The target was a DUF3168 domain-containing protein from Ancylobacter: MEEALVSLLLTEAPLAALVGDRISWNVFPQGIASPAVRLARIGGAVGLHMQGVDGLDGALVQIDVRARAPEGNDAAGMAPAMAAARAVTARLAGYRGTHAGIVFQGIFPTAQRVSADKIESELFHLVSLDFDIWSRVAA

The starting design was a 69-residue minibinder: GPKLKFKSADAFIDFLQFLHEKNPMKSSRRVVKALDQGLDEEGFRELMKREYPDFSEEDIEEALRLIHQ

Folding the sequences together gives this model.
């Protein structure tokens, strides 16, 4: 599921225009350019056993978009962060299909959070998106 | 009463879409887990009143219709 989700995001042209291929699980790589995307599983997985939905997994995934503000302009970076977050939502919300061997039965946005953080005198804008993702491995 | 079952993954996703449209910032995972563990219609109504207190009786009936489709 993880690799297929990154692959799915890479097909969204407005997102690629902003972040390129800077999409990674669990960490922002050291020295990565802005803006960049990080994905993380949060919460427990839910496996379904009901007839008609056997083998369907539910995952809660947090997707973070981070953008650096240039020195002397704390507001800069917020617009591209929000644009990238909108592109993530546009690709994922309501998506149904088979991609990279994974059947995505449904993807539901459940939260959005905006914050800022200073790391060693650099200001970063962060947009965090939560998605409930229902998927199974293709037969 | 008989336990609720979805006839297809499409019915399941239609049900989730309905819950999402009614409350976009609420995860449906608790309701789904309860259904997967086994829930009859009465138990489902009680759960929905607890998890979705703003649902009207009409909303609960629509949710049940989507399960039975």
């Amino acid at each position: 599921m993880e690799e297929a989700l990154v692959s799915l995001l890479l097909t969204e042209a407005p997102l690629a225009a902003l972040v390129g291929d800077r999409i990674s699980w669990n960490v922002f790589p050291q020295g990565i350019a802005s803006p960049a995307v990080r994905l993380a599983r949060i919460g427990g997985a839910v496996g379904l056993h009901m007839q008609g939905v056997d083998g369907l997994d539910g995952a809660l995934v947090q997707i973070d978009v981070r953008a650096r503000a240039p020195e002397g302009n704390d507001a800069a970076g917020m617009a591209p962060a929000m644009a990238a977050a909108r592109a993530v939502t546009a690709r994922l919300a309501g998506y149904r299909g088979t991609h990279a061997g994974i059947v995505f039965q449904g993807i539901f946005p459940t939260a959005q959070r905006v914050s800022a953080d200073k790391i060693e005198s650099e200001l970063f804008h962060l947009v965090s998106l939560d998605f409930d993702i229902w998927s199974r491995v293709a037969a | 009463g008989p336990k609720l079952k979805f006839k297809s993954a499409d019915a399941f996703i239609d049900f989730l879409q309905f819950l999402h449209e009614k409350n976009p910032m609420k995860s449906s995972r608790r309701v789904v887990k309860a259904l997967d563990q086994g829930l009859d219609e009465e138990g489902f109504r009680e759960l929905m009143k607890r998890e979705y207190p703003d649902f009207s009786e009409e909303d609960i009936e629509e949710a049940l219709r989507l399960i039975h489709q």

The site lay across the target's strands and adjoining loops, where hydrophobic Leu48, Met50, Leu56, Phe108 and Trp134 mixed with polar Arg96, Gln105, Asp132 and Arg136. The binder met it with helices 1 and 2 and neighboring loops. Structures and binding effects alike were evaluated in silico rather than measured. Each round altered the working design, the best one so far, and its substitutions were carried forward only if predicted binding improved.

## Round 1: I13Q + L35N

Applied to the starting design, I13Q + L35N was predicted to disfavor binding. In helix 1, Ile13 had rested against the target's Arg96 and Gln105; glutamine hydrogen-bonded to Arg96 but left Gln105. In helix 2, Asn35 lost a marginal contact with target Met50. Binder Phe12 and Gln17 also lost packing, which the new bond apparently could not repay.

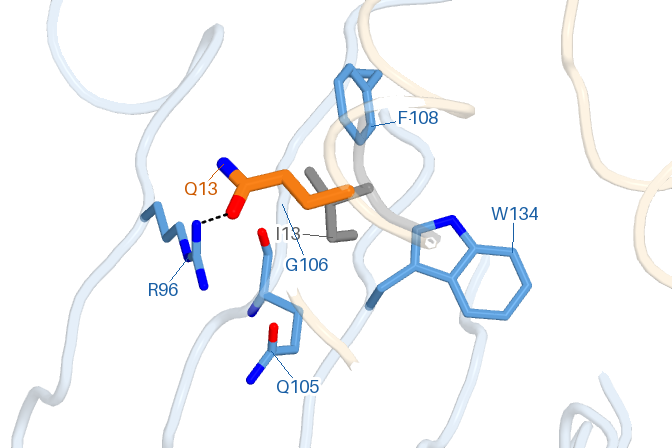
I13Q, with the old side chain gray, the new one orange, and target residues including Arg96 and Gln105 blue. These views use one predicted model apiece and draw its polar contacts as dashes; the text follows the consensus of the predictions, so the two can differ.

## Round 2: H20K + P24M + S27A + R29M

H20K + P24M + S27A + R29M, when placed in the working design, shifted predicted binding unfavorably. The binder's loop residue Ser27 and helix 2 residue Arg29 had both bonded to target Asp132, with Arg29 also reaching the Gly44 and Gly58 backbones. These bonds vanished, and Met29 touched only target Trp134. Lys20 and Met24 both lost touch with target Pro109, so no single cause stood out.

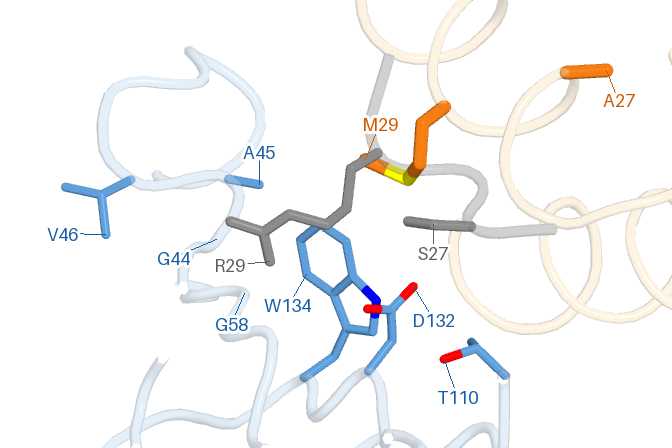
R29M and S27A near target Gly44, Gly58, Asp132 and Trp134.

## Round 3: Q17A + P24N

With Q17A + P24N, modelled binding was essentially unaffected. Alanine in helix 1 gave up most of Gln17's contact with target Phe108, while loop position 24 still only grazed target Pro109 and Thr110. Neither original side chain seemed essential.

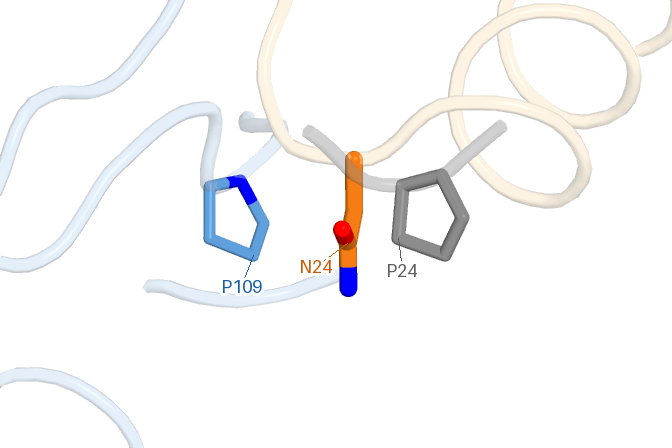
P24N beside target Pro109.

## Round 4: Q17R

If the binder took on Q17R, its engagement with the target was expected to be preserved. Arginine left target Phe108 and approached the like-charged Arg96, while binder Ser27 gained contact with target Thr110. Any repulsion appeared mild or offset.

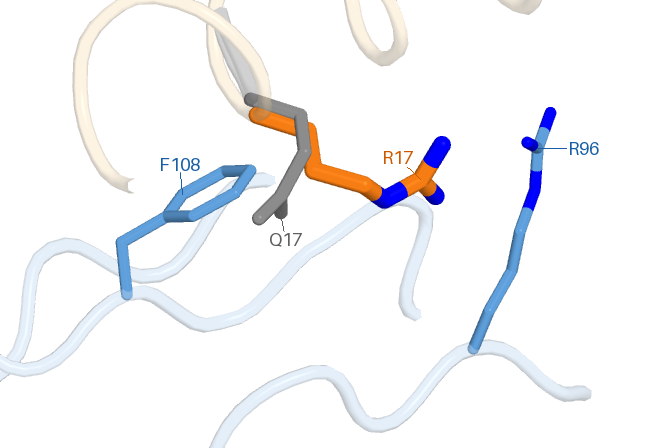
Q17R with target Arg96 and Phe108.

## Round 5: F6R + L16A

Predicted affinity following F6R + L16A turned out far lower. Phe6, in the opening loop, had lain against target Met50, and Leu16 in helix 1 against target Phe108 and Trp134. The variant could not be placed reliably, so its contacts were unknown. Stripping hydrophobic surface from both positions was a plausible cause.

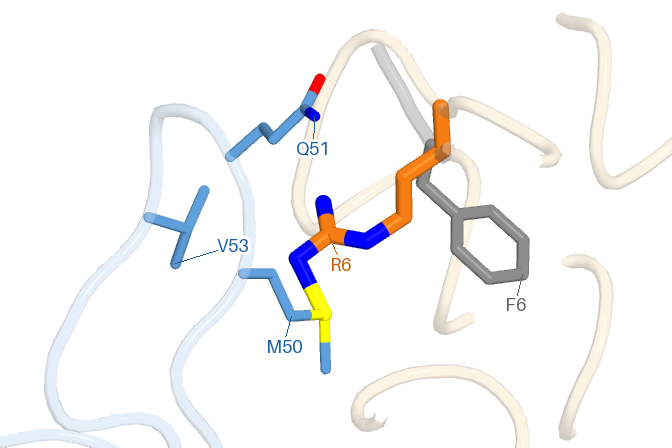
F6R near target Met50, Gln51 and Val53.

## Round 6: A9L + M25K + S28E + R29E

In terms of computed binding, A9L + M25K + S28E + R29E was a long step backward, and no trustworthy arrangement of the complex emerged. Glutamates at helix 2 positions 28 and 29 would have faced target Asp132, probably turning a salt bridge into repulsion. Enlarging Ala9, or charging Met25 beside target Thr110 and Ala111, may also have contributed.

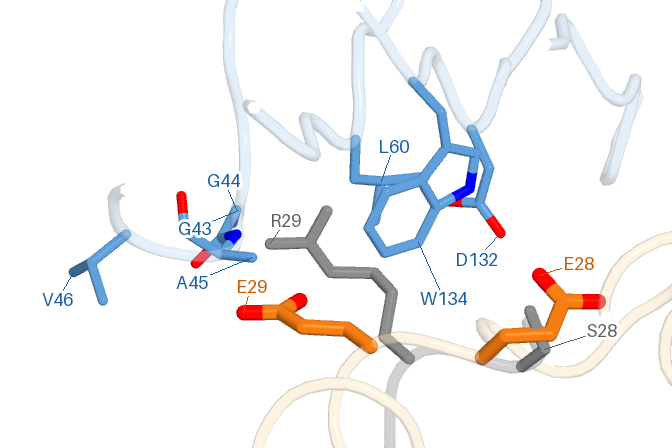
R29E and S28E near target Gly44, Leu60, Asp132 and Trp134.

## Round 7: P24V

Applied to the working design, P24V was neutral for predicted binding. Valine, like proline, merely brushed target Pro109 and Thr110, suggesting that this loop position contributed little.

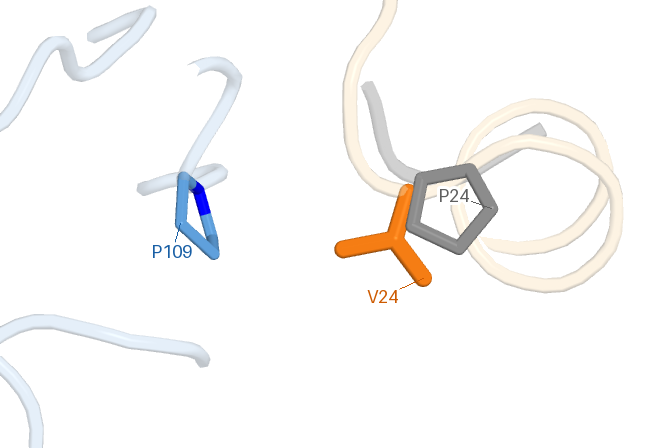
P24V beside target Pro109.

## Round 8: F12I + Q17M + P24L + R29K

F12I + Q17M + P24L + R29K, once in the working design, shifted modelled binding for the worse. In helix 1, Phe12 had spanned target Leu48, Val53, Leu56 and Trp134; the smaller isoleucine reached only Val53 and Leu56. Lys29 held no lasting contact, and Ser27 lost its bond to target Asp132. Contacts at positions 17 and 24 changed little, making 12 and 29 the likelier causes.

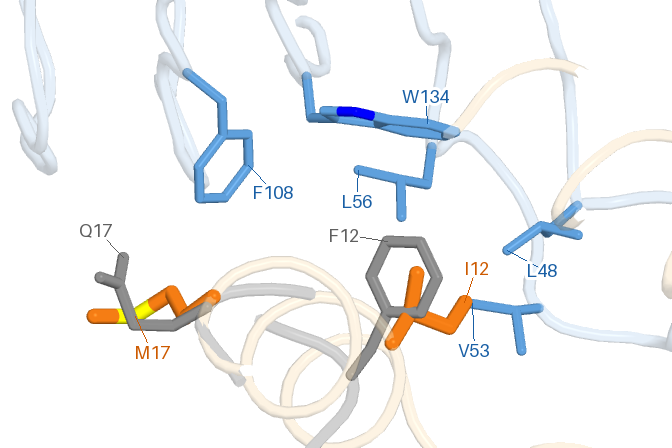
F12I and Q17M with target Leu48, Val53, Leu56, Phe108 and Trp134.

## Round 9: D14E + R29K

As for D14E + R29K, predicted binding hardly moved. Helix 1 lost Asp14's salt bridge to target Arg96. Lys29 left target Asp132 but kept a bond to the Gly44 backbone and leaned on Val46. Neither salt bridge appeared indispensable.

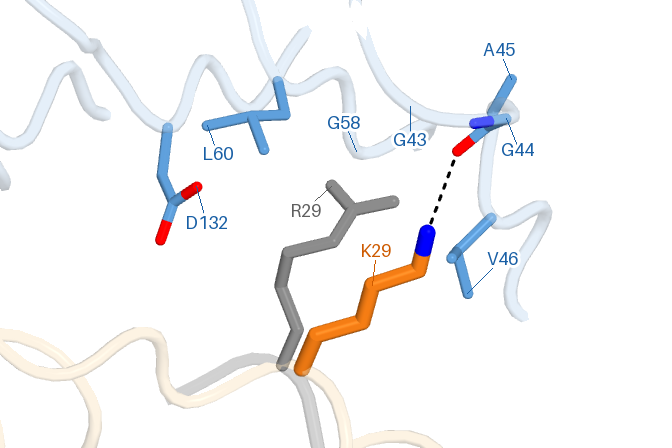
R29K near target Gly44, Val46 and Asp132.

## Round 10: D14R + P24L

With D14R + P24L in the binder, engagement was expected to hold steady. Reversing the charge at position 14 again removed the bridge to target Arg96, and Leu24 stayed at the fringe of the site. Both positions looked permissive.

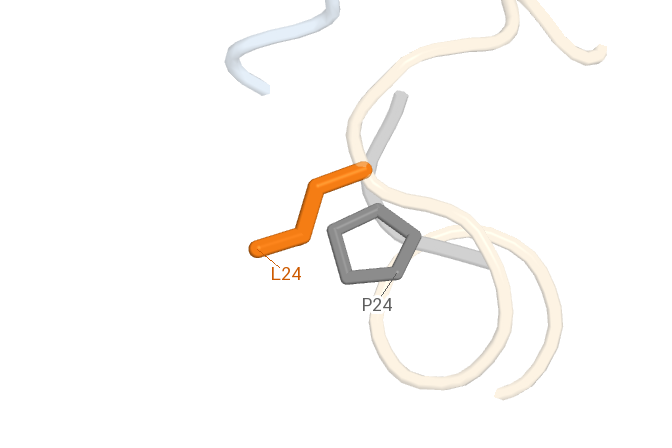
P24L, with no target residue near enough to be drawn.

## Round 11: H20Y + D36S

Computed affinity after H20Y + D36S came out about the same. In helix 2, serine surrendered Asp36's packing and its bonds to the target backbone at His49 and Met50. In helix 1, Tyr20 stayed on target Phe108 and bonded to Asp132, which binder Ser27 released. A gain may have balanced a loss, but neither substitution was tested alone.

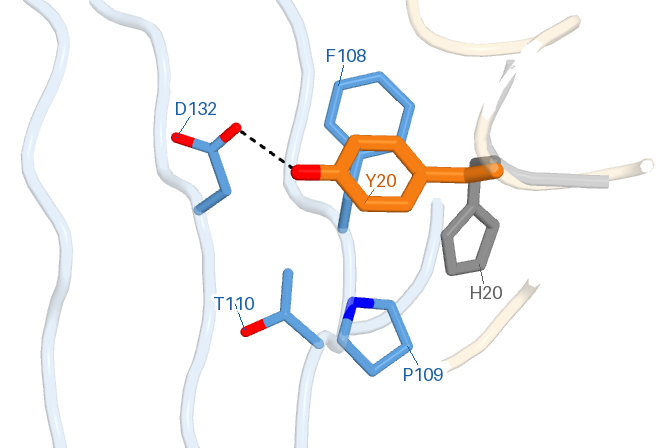
H20Y with target Phe108, Pro109, Thr110 and Asp132.

## Round 12: D10N

For predicted binding, D10N was neither a gain nor a loss. In helix 1, asparagine turned a faint contact with target Arg96 into a hydrogen bond, while binder Asp36 lost its packing against target Met50. An added hydrogen bond need not pay, since its partners must give up bonds to water.

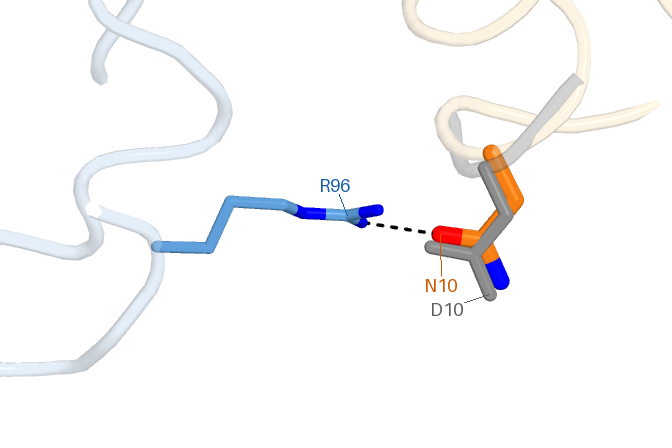
D10N beside target Arg96.

## Round 13: F12M + I13F + S28D + D36E

Applied to the working design, F12M + I13F + S28D + D36E strongly disfavored predicted binding, leaving the binder's placement uncertain. The set reshaped helix 1's hydrophobic face, put an acid near target Asp132 and lengthened the side chain that had bonded to the target's His49 and Met50 backbone. Their separate effects could not be read.

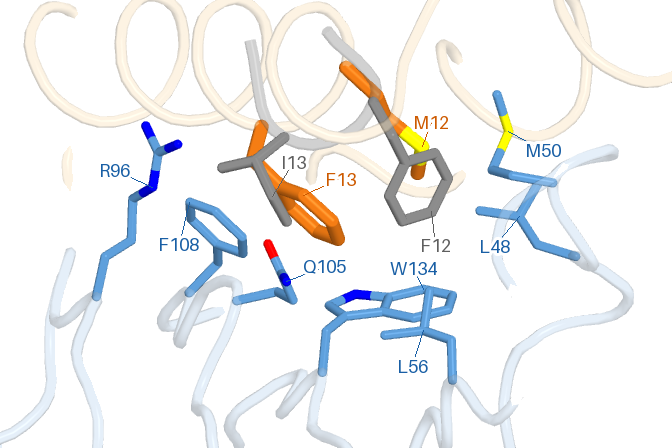
I13F and F12M near target Leu48, Leu56, Gln105 and Trp134.

## Round 14: A9L + R29H

A9L + R29H, when placed in the working design, shifted computed binding unfavorably. Leu9 in helix 1 traded a backbone bond with target Gly52 for packing against Val53 and Gln105. His29 lay against target Gly44, Ala59, Leu60, Asp132 and Trp134 without arginine's hydrogen bonds. Meanwhile, binder Phe12 slipped off target Leu48 and Val53, and Asp36 lost its bond to target Met50, so the new packing seemingly cost more than it returned.

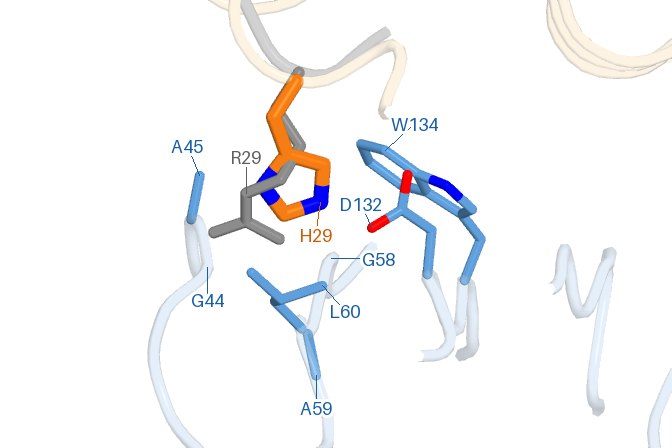
R29H with target Gly44, Ala59, Leu60, Asp132 and Trp134.

## Round 15: K5E + A9D

With K5E + A9D, predicted binding improved greatly, and the pair entered the working design. In the opening loop, Lys5 had only skimmed target Gln51, whereas glutamate hydrogen-bonded to its backbone. Asp9 exchanged alanine's backbone bond with target Gly52 for a hydrogen bond to Gln105 and a salt bridge with Arg136. A short carboxylate seemed well matched to those polar partners, though the two substitutions shared the credit.

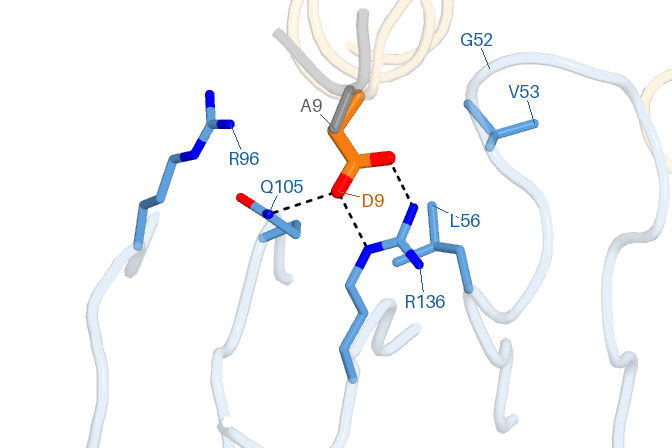
A9D with target Gly52, Gln105 and Arg136.

## Round 16: D36N

If the binder took on D36N, its engagement was expected to be impaired. The amide bonded to the target backbone at Gly47 and His49 instead of His49 and Met50. Binder residues 35 and 36 both lost their packing against target Met50, and Phe12 left target Val53. That loosening may explain the decline, and the substitution was set aside.

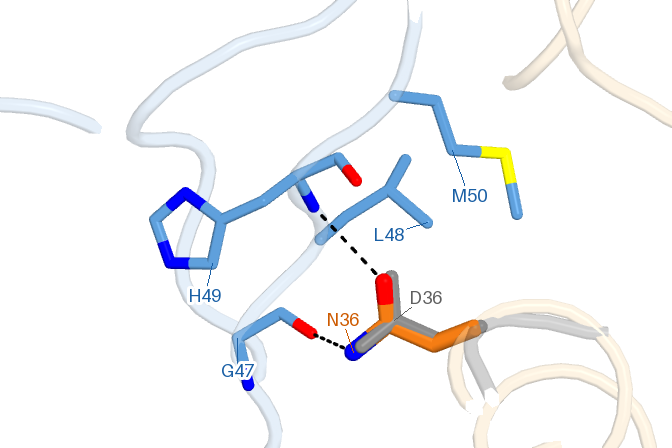
D36N along target Gly47, Leu48, His49 and Met50.

## Round 17: R29F

Modelled affinity following R29F turned out higher, and the substitution was kept. By this stage, Arg29 bonded to the target's Gly44 backbone and touched Leu60 and Asp132 without a salt bridge. Phenylalanine spread across target Val46, Gly58, Ala59, Leu60, Asp132 and Trp134, and binder Ser28 gained a backbone bond to Asp132. This largely nonpolar patch appeared to suit a broad hydrophobic ring.

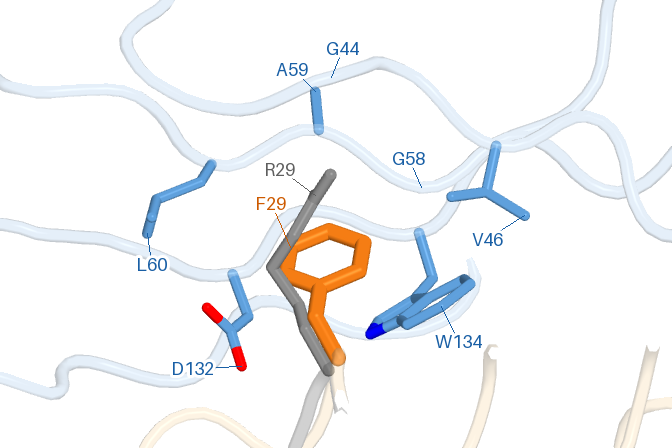
R29F with target Val46, Gly58, Ala59, Leu60, Asp132 and Trp134.

## Round 18: I13L + P24K + M25T + D36V

In terms of predicted binding, I13L + P24K + M25T + D36V fell far behind the working design. Val36 still touched target Leu48 through Met50, but its side chain could not hydrogen-bond. Position 13 moved from target Gln105 to Arg96, and binder Glu5, Asp9 and Phe12 all lost contacts. Loop positions 24 and 25 remained marginal, pointing tentatively to 13 and 36.

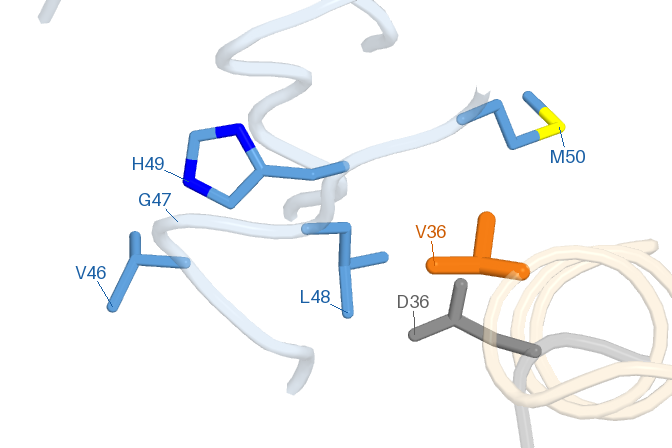
D36V along target Leu48, His49 and Met50.

## Round 19: K3L + L16V + D36N + H68R

Applied to the working design, K3L + L16V + D36N + H68R was predicted to favor binding and was retained. Val16 kept target Phe108 but relinquished Trp134, which binder Ile13 now reached. Asn36 again exchanged target Met50 for Gly47, this time adding packing and a backbone bond to His49. Binder Phe6 gained target Val53, while Val32 left target Leu48. Position 3 in the opening loop and position 68 in helix 4 made no persistent contact before or after.

D36N alone had lowered predicted binding in round 16. Either its effect depended on its surroundings, now including Phe29 and Val16, or its companions outweighed it.

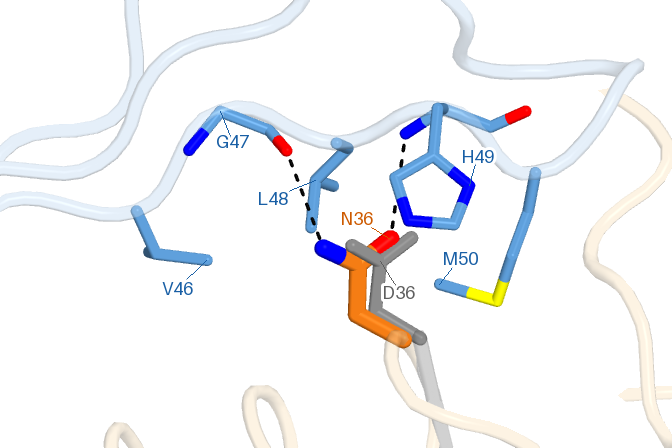
D36N with target Gly47, Leu48, His49 and Met50.

## The final design

The best design overall carried K3L + K5E + A9D + L16V + R29F + D36N + H68R. Its interface was modelled with confidence, and its predicted binding was far better than the starting design's.

Its sequence was: GPLLEFKSDDAFIDFVQFLHEKNPMKSSFRVVKALNQGLDEEGFRELMKREYPDFSEEDIEEALRLIRQ

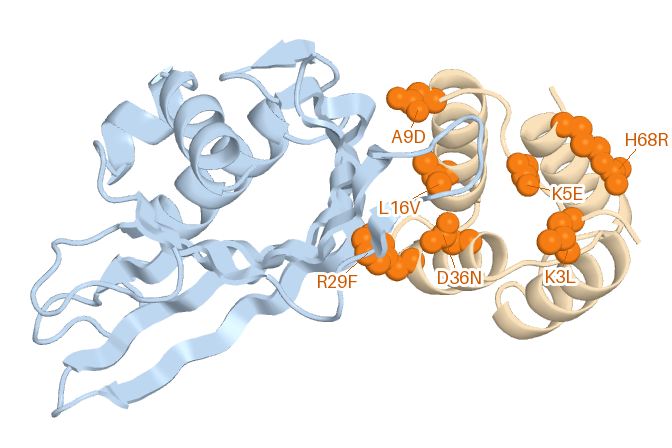
The final complex, with the target pale blue, the binder pale orange and side chains that differ from the start as orange spheres.

## What this target wants

The predictions favored a hydrophobic center: binder Phe12 against target Leu48, Leu56 and Trp134, supported by aliphatic side chains at 13 and 16, with Phe6 covering target Met50. Phenylalanine at 29, over the patch around target Leu60 and Trp134, was the only gain traced to a single substitution.

Around that center, they favored well-placed polar groups: Glu5 toward the target's Gln51 backbone together with Asp9 toward target Gln105 and Arg136, and aspartate or asparagine at 36, depending on context, along the backbone near target His49. Binder positions 10, 14, 17 and 24 tolerated change without evident benefit.

The predictions argued against acids at binder positions 28 and 29 near target Asp132, against losing the rings at 6 and 12, and against alanine at 16 or valine at 36. Each of these warnings came from combined substitutions and so remained an inference.